Side-chain replacements in a minibinder against a bacterial cyclic nucleotide-binding domain-containing protein

Target sequence: MRYLSHAVLHAGQVYRQSLVAIVDGKVEVSRFDREEHSTVFVSGLVAVVADNRVTNVNIGQLDRIVKTAPLVETAILRAMRYMKGRSLFVNAGDVPRLIVLQR

Starting binder sequence: SEVERLKREVQRYLYRLFMLSFKAADSKDKAALRLAQKAMDKYVGELGQKVGSMSEEELRRLIEHLKKFEEALKKLVAGDVEEAKREFRELLRA

Backbone model:
Amino acid sequence: MRYLSHAVLHAGQVYRQSLVAIVDGKVEVSRFDREEHSTVFVSGLVAVVADNRVTNVNIGQLDRIVKTAPLVETAILRAMRYMKGRSLFVNAGDVPRLIVLQR
Amino acid sequence: SEVERLKREVQRYLYRLFMLSFKAADSKDKAALRLAQKAMDKYVGELGQKVGSMSEEELRRLIEHLKKFEEALKKLVAGDVEEAKREFRELLRA
């Protein structure tokens, strides 16, 4: 399952104009430049989180950030700050999980 | 089937809307950006998630709105900001 969103938040970086998927347990981020099959469209963000750090509190706060920000760029900045402060990005050995954050 | 054809047409509009939205992000008019984002949330987010369960009539209605949204985004990209804003407001009322 591939997702197209305004931005992908992965490994401390922001990937704009990008598709994201988990393929064979690995996060694959690629540039969106043409129509492809089996794409899920997200008006919002996709965050790549270490699975063992996914909690109702963390997801709830990310969802609130994305839904209340006036513009996508504001949502990106706030979500990145939150993920960095809570150490939610994947590191070597972590199992990645895609969190779809619809506005 | 006609429903499947319409679903593929919706998919093509969603791709083009994202292409245009990435270009439109350079606009200096924040009110236009907020309106465009609200239309994205409505047509890509809320309604886009329901495409699989839509009837033929619902799909035709959606495509009509997606076409107008594409036209509004093209105007925003081209710098016709006030007309784009007017068109986004019309879309949000529908």

All structures and outcomes here are computed, and none has been confirmed by experiment.

The first variant changes leucine 14 to phenylalanine in the binder's first helix, where the leucine packs against Phe41 on a target strand. Swapped into the starting sequence, this replacement boosts predicted binding. Phe14 meets the same partner, perhaps through a favorable contact between rings, though no new contact explains the gain. This variant becomes the parent sequence.

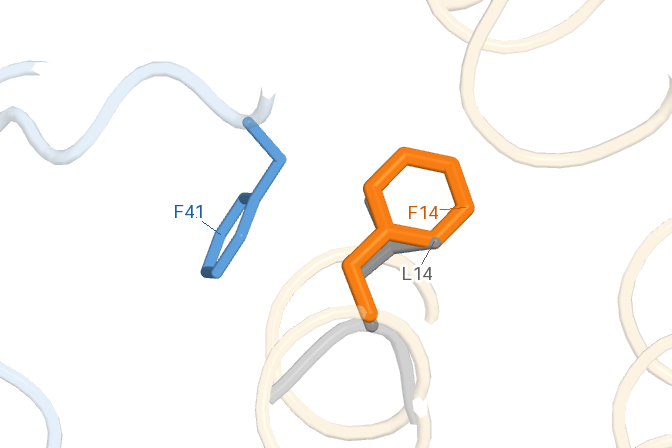
Leucine 14 to phenylalanine beside target Phe41, with the old side chain gray, the new one orange and target residues blue. Only one of the repeated predictions is pictured each time, with dashes for its possible hydrogen bonds; the text follows the consensus of the predictions, so the two can differ.

Next come glutamine 11 to glutamate and leucine 47 to glutamate. Gln11 hydrogen-bonds to the backbone of target Thr39 and packs on Phe41, while Leu47, in the second helix, has no persistent target contact. Predicted target engagement improves over the parent sequence. Glu11 keeps the packing but loses the hydrogen bond, and Glu47 finds no steady partner. The contacts do not explain the gain, and neither replacement can be credited alone. Both are carried forward.

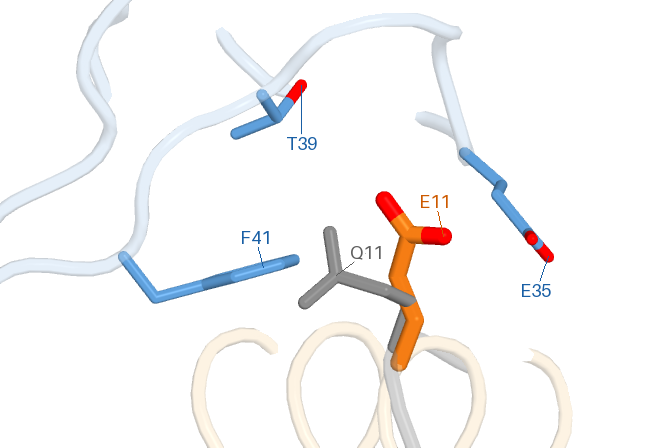
Glutamine 11 to glutamate, with target Glu35, Thr39 and Phe41.

Arginine 12 to tyrosine is paired with methionine 19 to leucine. Both first-helix residues lie against a target loop, Arg12 at Glu35 and Met19 at Phe32 and Asp33. This variant is predicted to bind less strongly than the parent sequence. Tyr12 only grazes Glu35, and Leu19 retains just Phe32. Removing a positive charge beside an acidic loop may be the cost, but the two effects cannot be separated. The pair is dropped.

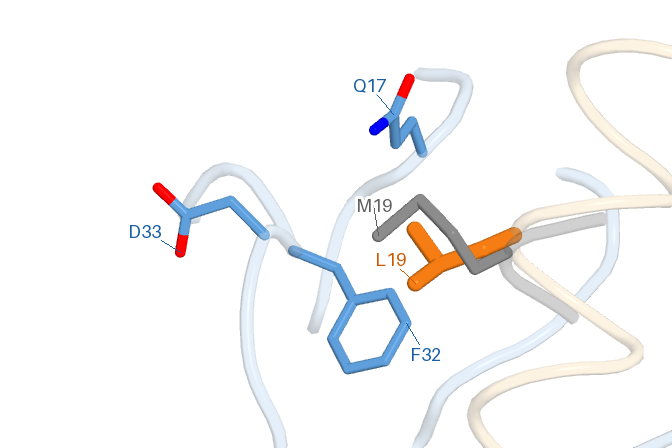
Methionine 19 to leucine, with target Gln17, Phe32 and Asp33.

Glutamine 37 to glutamate alters a second-helix residue that hydrogen-bonds to target His6 and packs against His6 and Arg103. In short, the prediction is better binding. Glu37 forms a salt bridge with target Arg103, packs on Leu71 and Val72, and hydrogen-bonds to the Val72 backbone. The charge pairing plausibly outweighs the loss of its His6 contacts and of binder Arg34's packing on target Leu71. Glu37 joins the parent sequence.

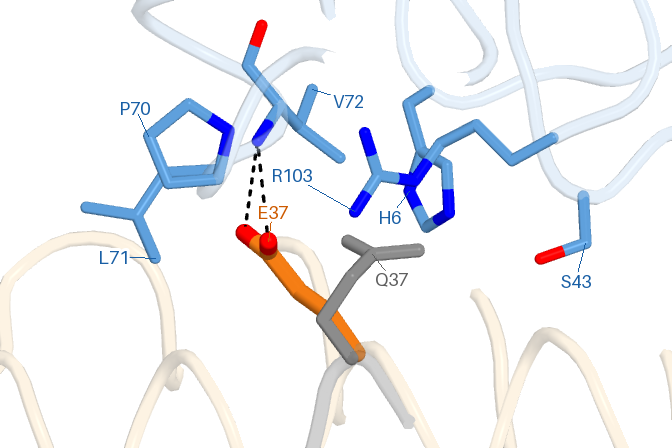
Glutamine 37 to glutamate, with target His6, Leu71, Val72 and Arg103.

Glutamate 11 to alanine shortens a side chain that rests on target Phe41. Placed in the parent sequence, the change leaves predicted binding essentially unaltered. Ala11 still reaches Phe41, suggesting that this contact needs neither length nor charge. Glu11 stays.

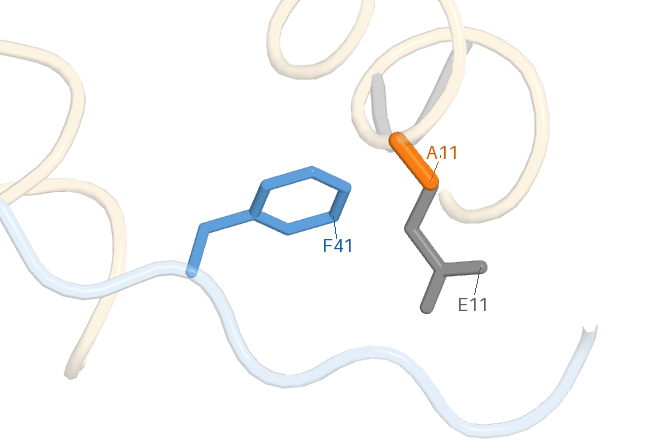
Glutamate 11 to alanine beside target Phe41.

Methionine 19 to threonine puts a small, branched residue where the binder touches target Phe32 and Asp33. Modelled engagement is comparable to that of the parent sequence. Thr19 merely brushes Phe32, so the methionine's packing seems to contribute little. The replacement is not kept.

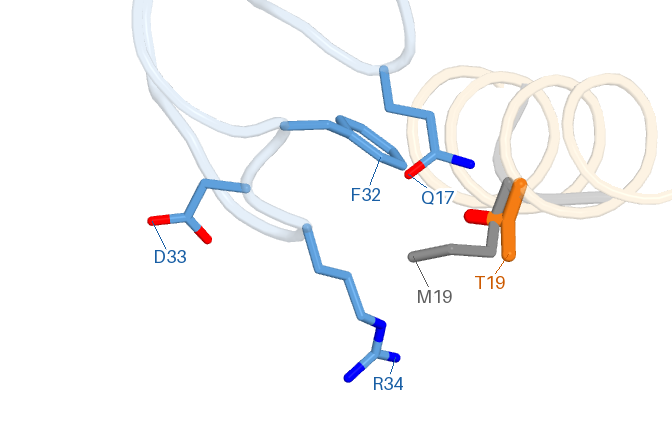
Methionine 19 to threonine, with target Phe32, Asp33 and Arg34.

Leucine 33 to histidine comes with glutamate 37 to aspartate. Leu33, in the second helix, lightly touches target Leu71, while Glu37 holds Leu71, Val72 and Arg103. The variant is predicted to bind far less strongly than the parent sequence and is discarded. Its placement on the target is too uncertain to read contacts from. The shorter aspartate might fall short of Glu37's partners, or a ring might fit poorly at position 33, and either could account for the loss.

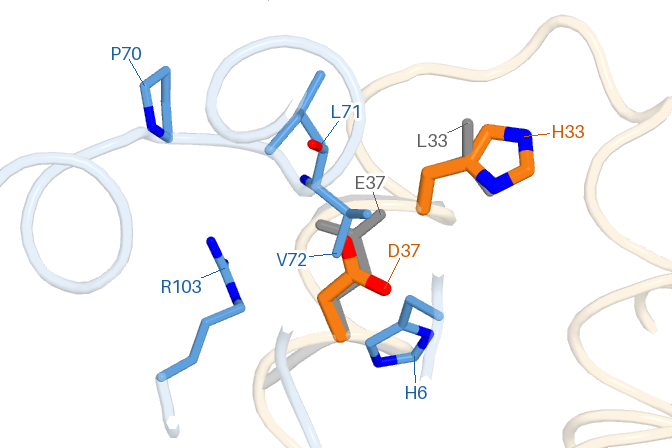
Glutamate 37 to aspartate and leucine 33 to histidine, overlaid on the parent sequence's pose near target Leu71, Val72 and Arg103.

Glutamate 11 to lysine is combined with glutamine 49 to arginine. Glu11 packs on target Phe41, and Gln49, in the second helix, makes only glancing contact with target Gln102. The short version is likely no change in predicted binding. Lys11 keeps the packing despite the reversed charge, and Arg49 gains a hydrogen bond to Gln102, which may be too exposed to water to add much. Neither is adopted.

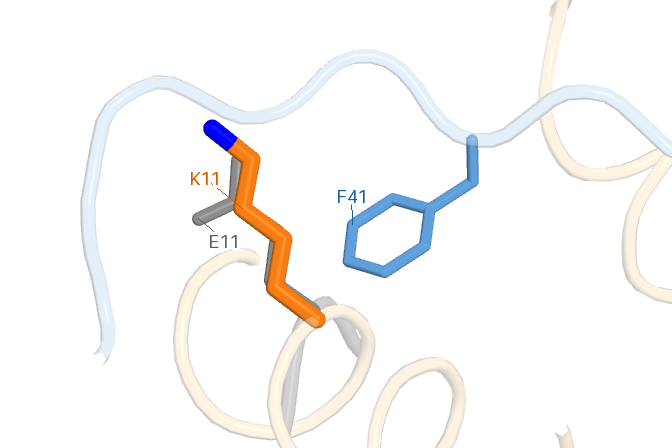
Glutamate 11 to lysine beside target Phe41.

Arginine 16 to asparagine and phenylalanine 22 to tyrosine both fall in the first helix. Arg16 skims target Glu35, and Phe22 packs among target Leu4, His6, Gln17 and Phe32. Introduced together, they make no clear difference to computed binding. Asn16 has no steady contact. Tyr22 keeps His6 and Gln17 and trades Leu4 and Phe32 for a hydrogen bond to the target's Ser5 backbone, while binder Met19 picks up Gln17. These gains and losses may cancel. The parent sequence stands.

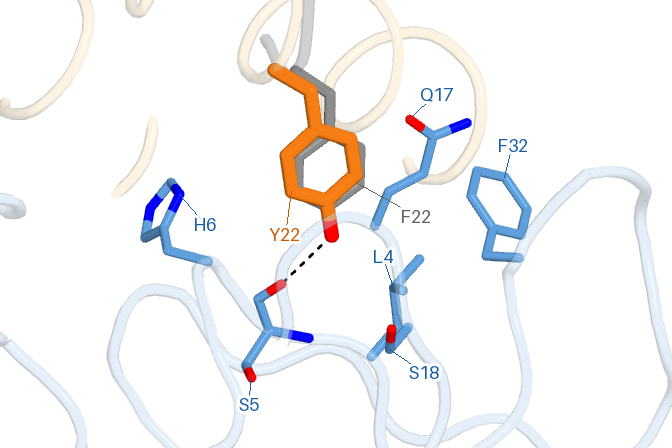
Phenylalanine 22 to tyrosine, with target Leu4, Ser5, His6, Gln17 and Phe32.

Methionine 19 to asparagine accompanies serine 21 to glutamine. Met19 lies on target Phe32 and Asp33, and Ser21, on the same helix, scarcely reaches target His6. Predicted engagement is on a par with the parent sequence. Asn19 keeps Phe32, the longer Gln21 packs on His6, and binder Leu33 settles against target Leu71. The added contacts may be minor, or may offset the loss of Asp33. The pair is not retained.

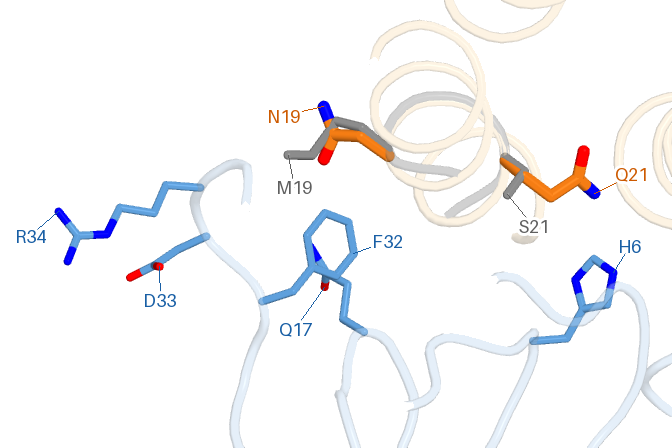
Methionine 19 to asparagine and serine 21 to glutamine, with target His6, Phe32 and Asp33.

Arginine 16 to tyrosine changes, on its own, the residue that skims target Glu35. This variant is expected to bind about as strongly as the parent sequence. Tyr16 makes no lasting target contact, consistent with a position at the margin of the interface. Arg16 remains.

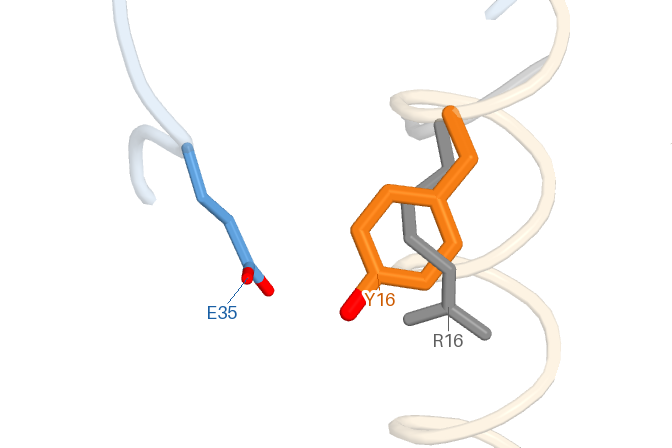
Arginine 16 to tyrosine near target Glu35.

Glutamate 11 to glutamine is tested with tyrosine 15 to methionine. Glu11 touches target Phe41. Tyr15 packs on target Phe32, Glu35, Glu36, Thr39 and Phe41, and hydrogen-bonds to Thr39 and the Glu36 backbone. In brief, predicted binding is about the same. Met15 lacks those hydrogen bonds but packs on target Phe32, Arg34 and Phe41, and Gln11 regains its bond to the Thr39 backbone. Binder Phe18 and Val44 also gain contacts with target Val42 and Phe41, respectively. Compensation is possible, so this does not show that the tyrosine's bonds are dispensable. Neither replacement is carried forward.

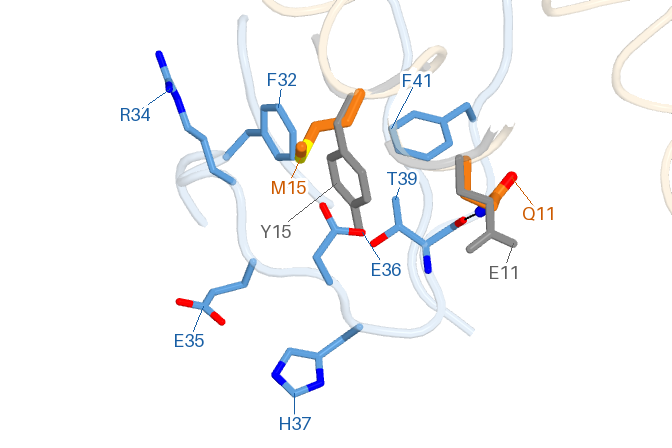
Tyrosine 15 to methionine and glutamate 11 to glutamine, with target Phe32, Arg34, Glu36, Thr39 and Phe41.

Leucine 33 to phenylalanine enlarges the residue that lightly touches target Leu71. Swapped into the parent sequence, it severely impairs predicted binding. Phe33 has no stable target contact, and binder Glu37 loses its packing on Leu71. A ring here may disturb how the second helix sits, which would also fit the histidine variant, although the small contact changes do not explain so large a loss. Leu33 is kept.

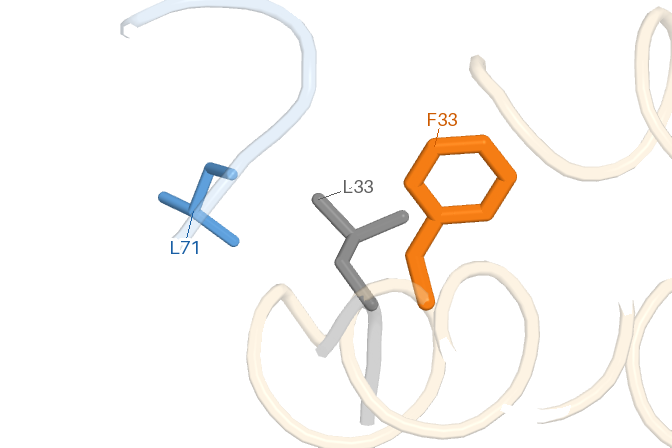
Leucine 33 to phenylalanine near target Leu71.

Phenylalanine 14 to leucine restores the starting residue at a position packed against target Phe41. Computed engagement is similar to that of the parent sequence. Leu14 holds the contact, and binder Val44 gains packing on target Phe41 and Ser43, possibly making up for the ring. Phenylalanine's earlier advantage thus seems to depend on the surrounding sequence. Phe14 stays.

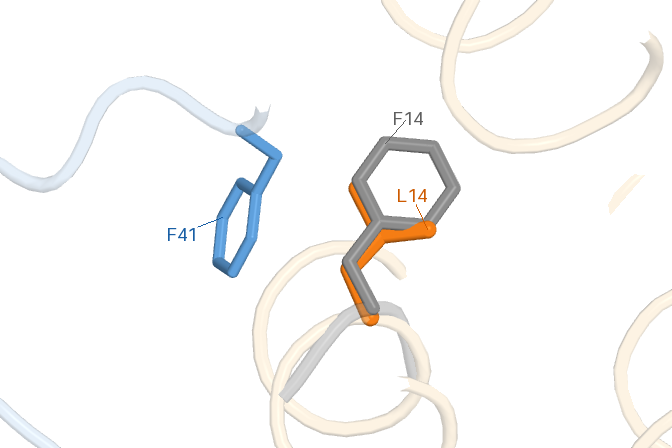
Phenylalanine 14 to leucine beside target Phe41.

Phenylalanine 14 to methionine is joined by phenylalanine 22 to methionine. The first ring touches target Phe41, and the second touches Leu4, His6, Gln17 and Phe32. The variant is predicted to bind less strongly than the parent sequence. Met14 keeps Phe41, but Met22 retains only Gln17. Binder Tyr15 gains target Leu4 and loses packing on Glu36, and binder Arg34 gains target Leu71. Thinner packing at position 22 is a plausible cause, though position 14 may share the blame. Both are set aside.

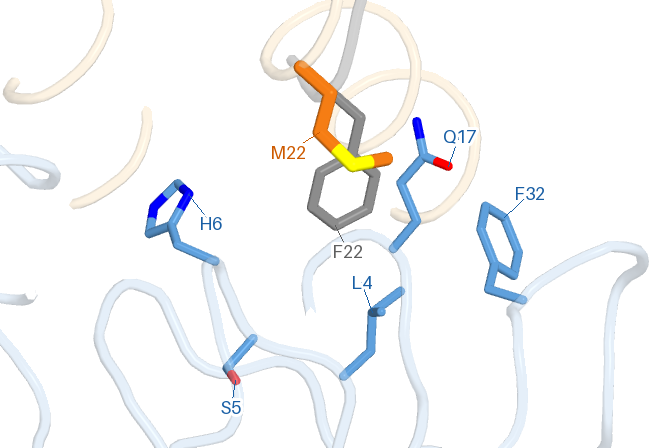
Phenylalanine 22 to methionine, with target Leu4, His6, Gln17 and Phe32.

Phenylalanine 14 to valine places a smaller side chain at the contact with target Phe41. The short version is likely worse binding in the model. Val14 still touches Phe41, and binder Tyr15 gains target Leu4, so no missing partner explains the drop. Valine may cover the ring less fully than leucine or phenylalanine, and its branching next to the backbone is less suited to a helix. It is not adopted.

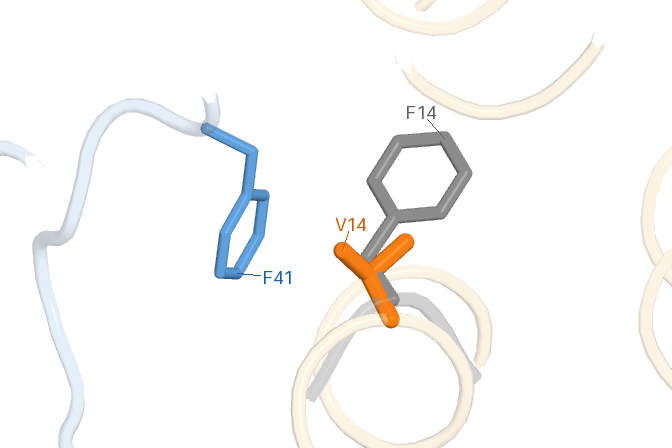
Phenylalanine 14 to valine beside target Phe41.

The best design overall carries glutamine 11 to glutamate, leucine 14 to phenylalanine, glutamine 37 to glutamate and leucine 47 to glutamate. It is predicted to bind far better than the starting design, with a confidently modelled interface.

Final binder sequence: SEVERLKREVERYFYRLFMLSFKAADSKDKAALRLAEKAMDKYVGEEGQKVGSMSEEELRRLIEHLKKFEEALKKLVAGDVEEAKREFRELLRA

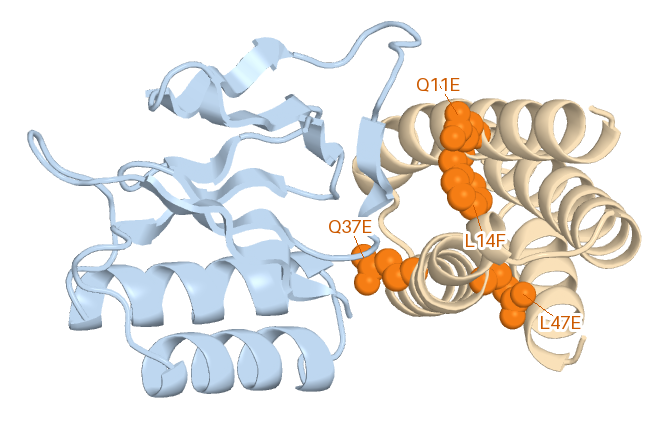
The whole final complex, with the target pale blue, the binder pale orange and the side chains that differ from the start as orange spheres.

For this target, the predictions favor large hydrophobic side chains on the binder's first helix, covering target Leu4, His6, Phe32 and Phe41. Position 14 suits phenylalanine or leucine, and position 22 an aromatic ring, though the latter is tested only in paired replacements. Binder Phe18, never varied, spans target Leu4, Ser5, His6 and Phe41. Binder Tyr15 combines packing with hydrogen bonds to target Glu36 and Thr39, although methionine is tolerated there alongside Gln11.

On the second helix, the predictions favor glutamate at position 37, long enough to reach both target Arg103 and the Val72 backbone. Untested binder residues add to this polar side: Asp41 bonds to target Ser43 and Arg103, Lys30 pairs with Glu73, and Arg34 bonds to the Pro70 backbone. Binder positions 11, 16 and 19 accept varied side chains, and extra contacts from 21 and 49 bring no evident benefit.

Above all, the predictions argue against a ring in place of binder Leu33, slight as its target contact is. They also disfavor valine at 14, methionine at both 14 and 22, and Tyr12 combined with Leu19. Aspartate at 37 remains suspect, since it appears only together with His33.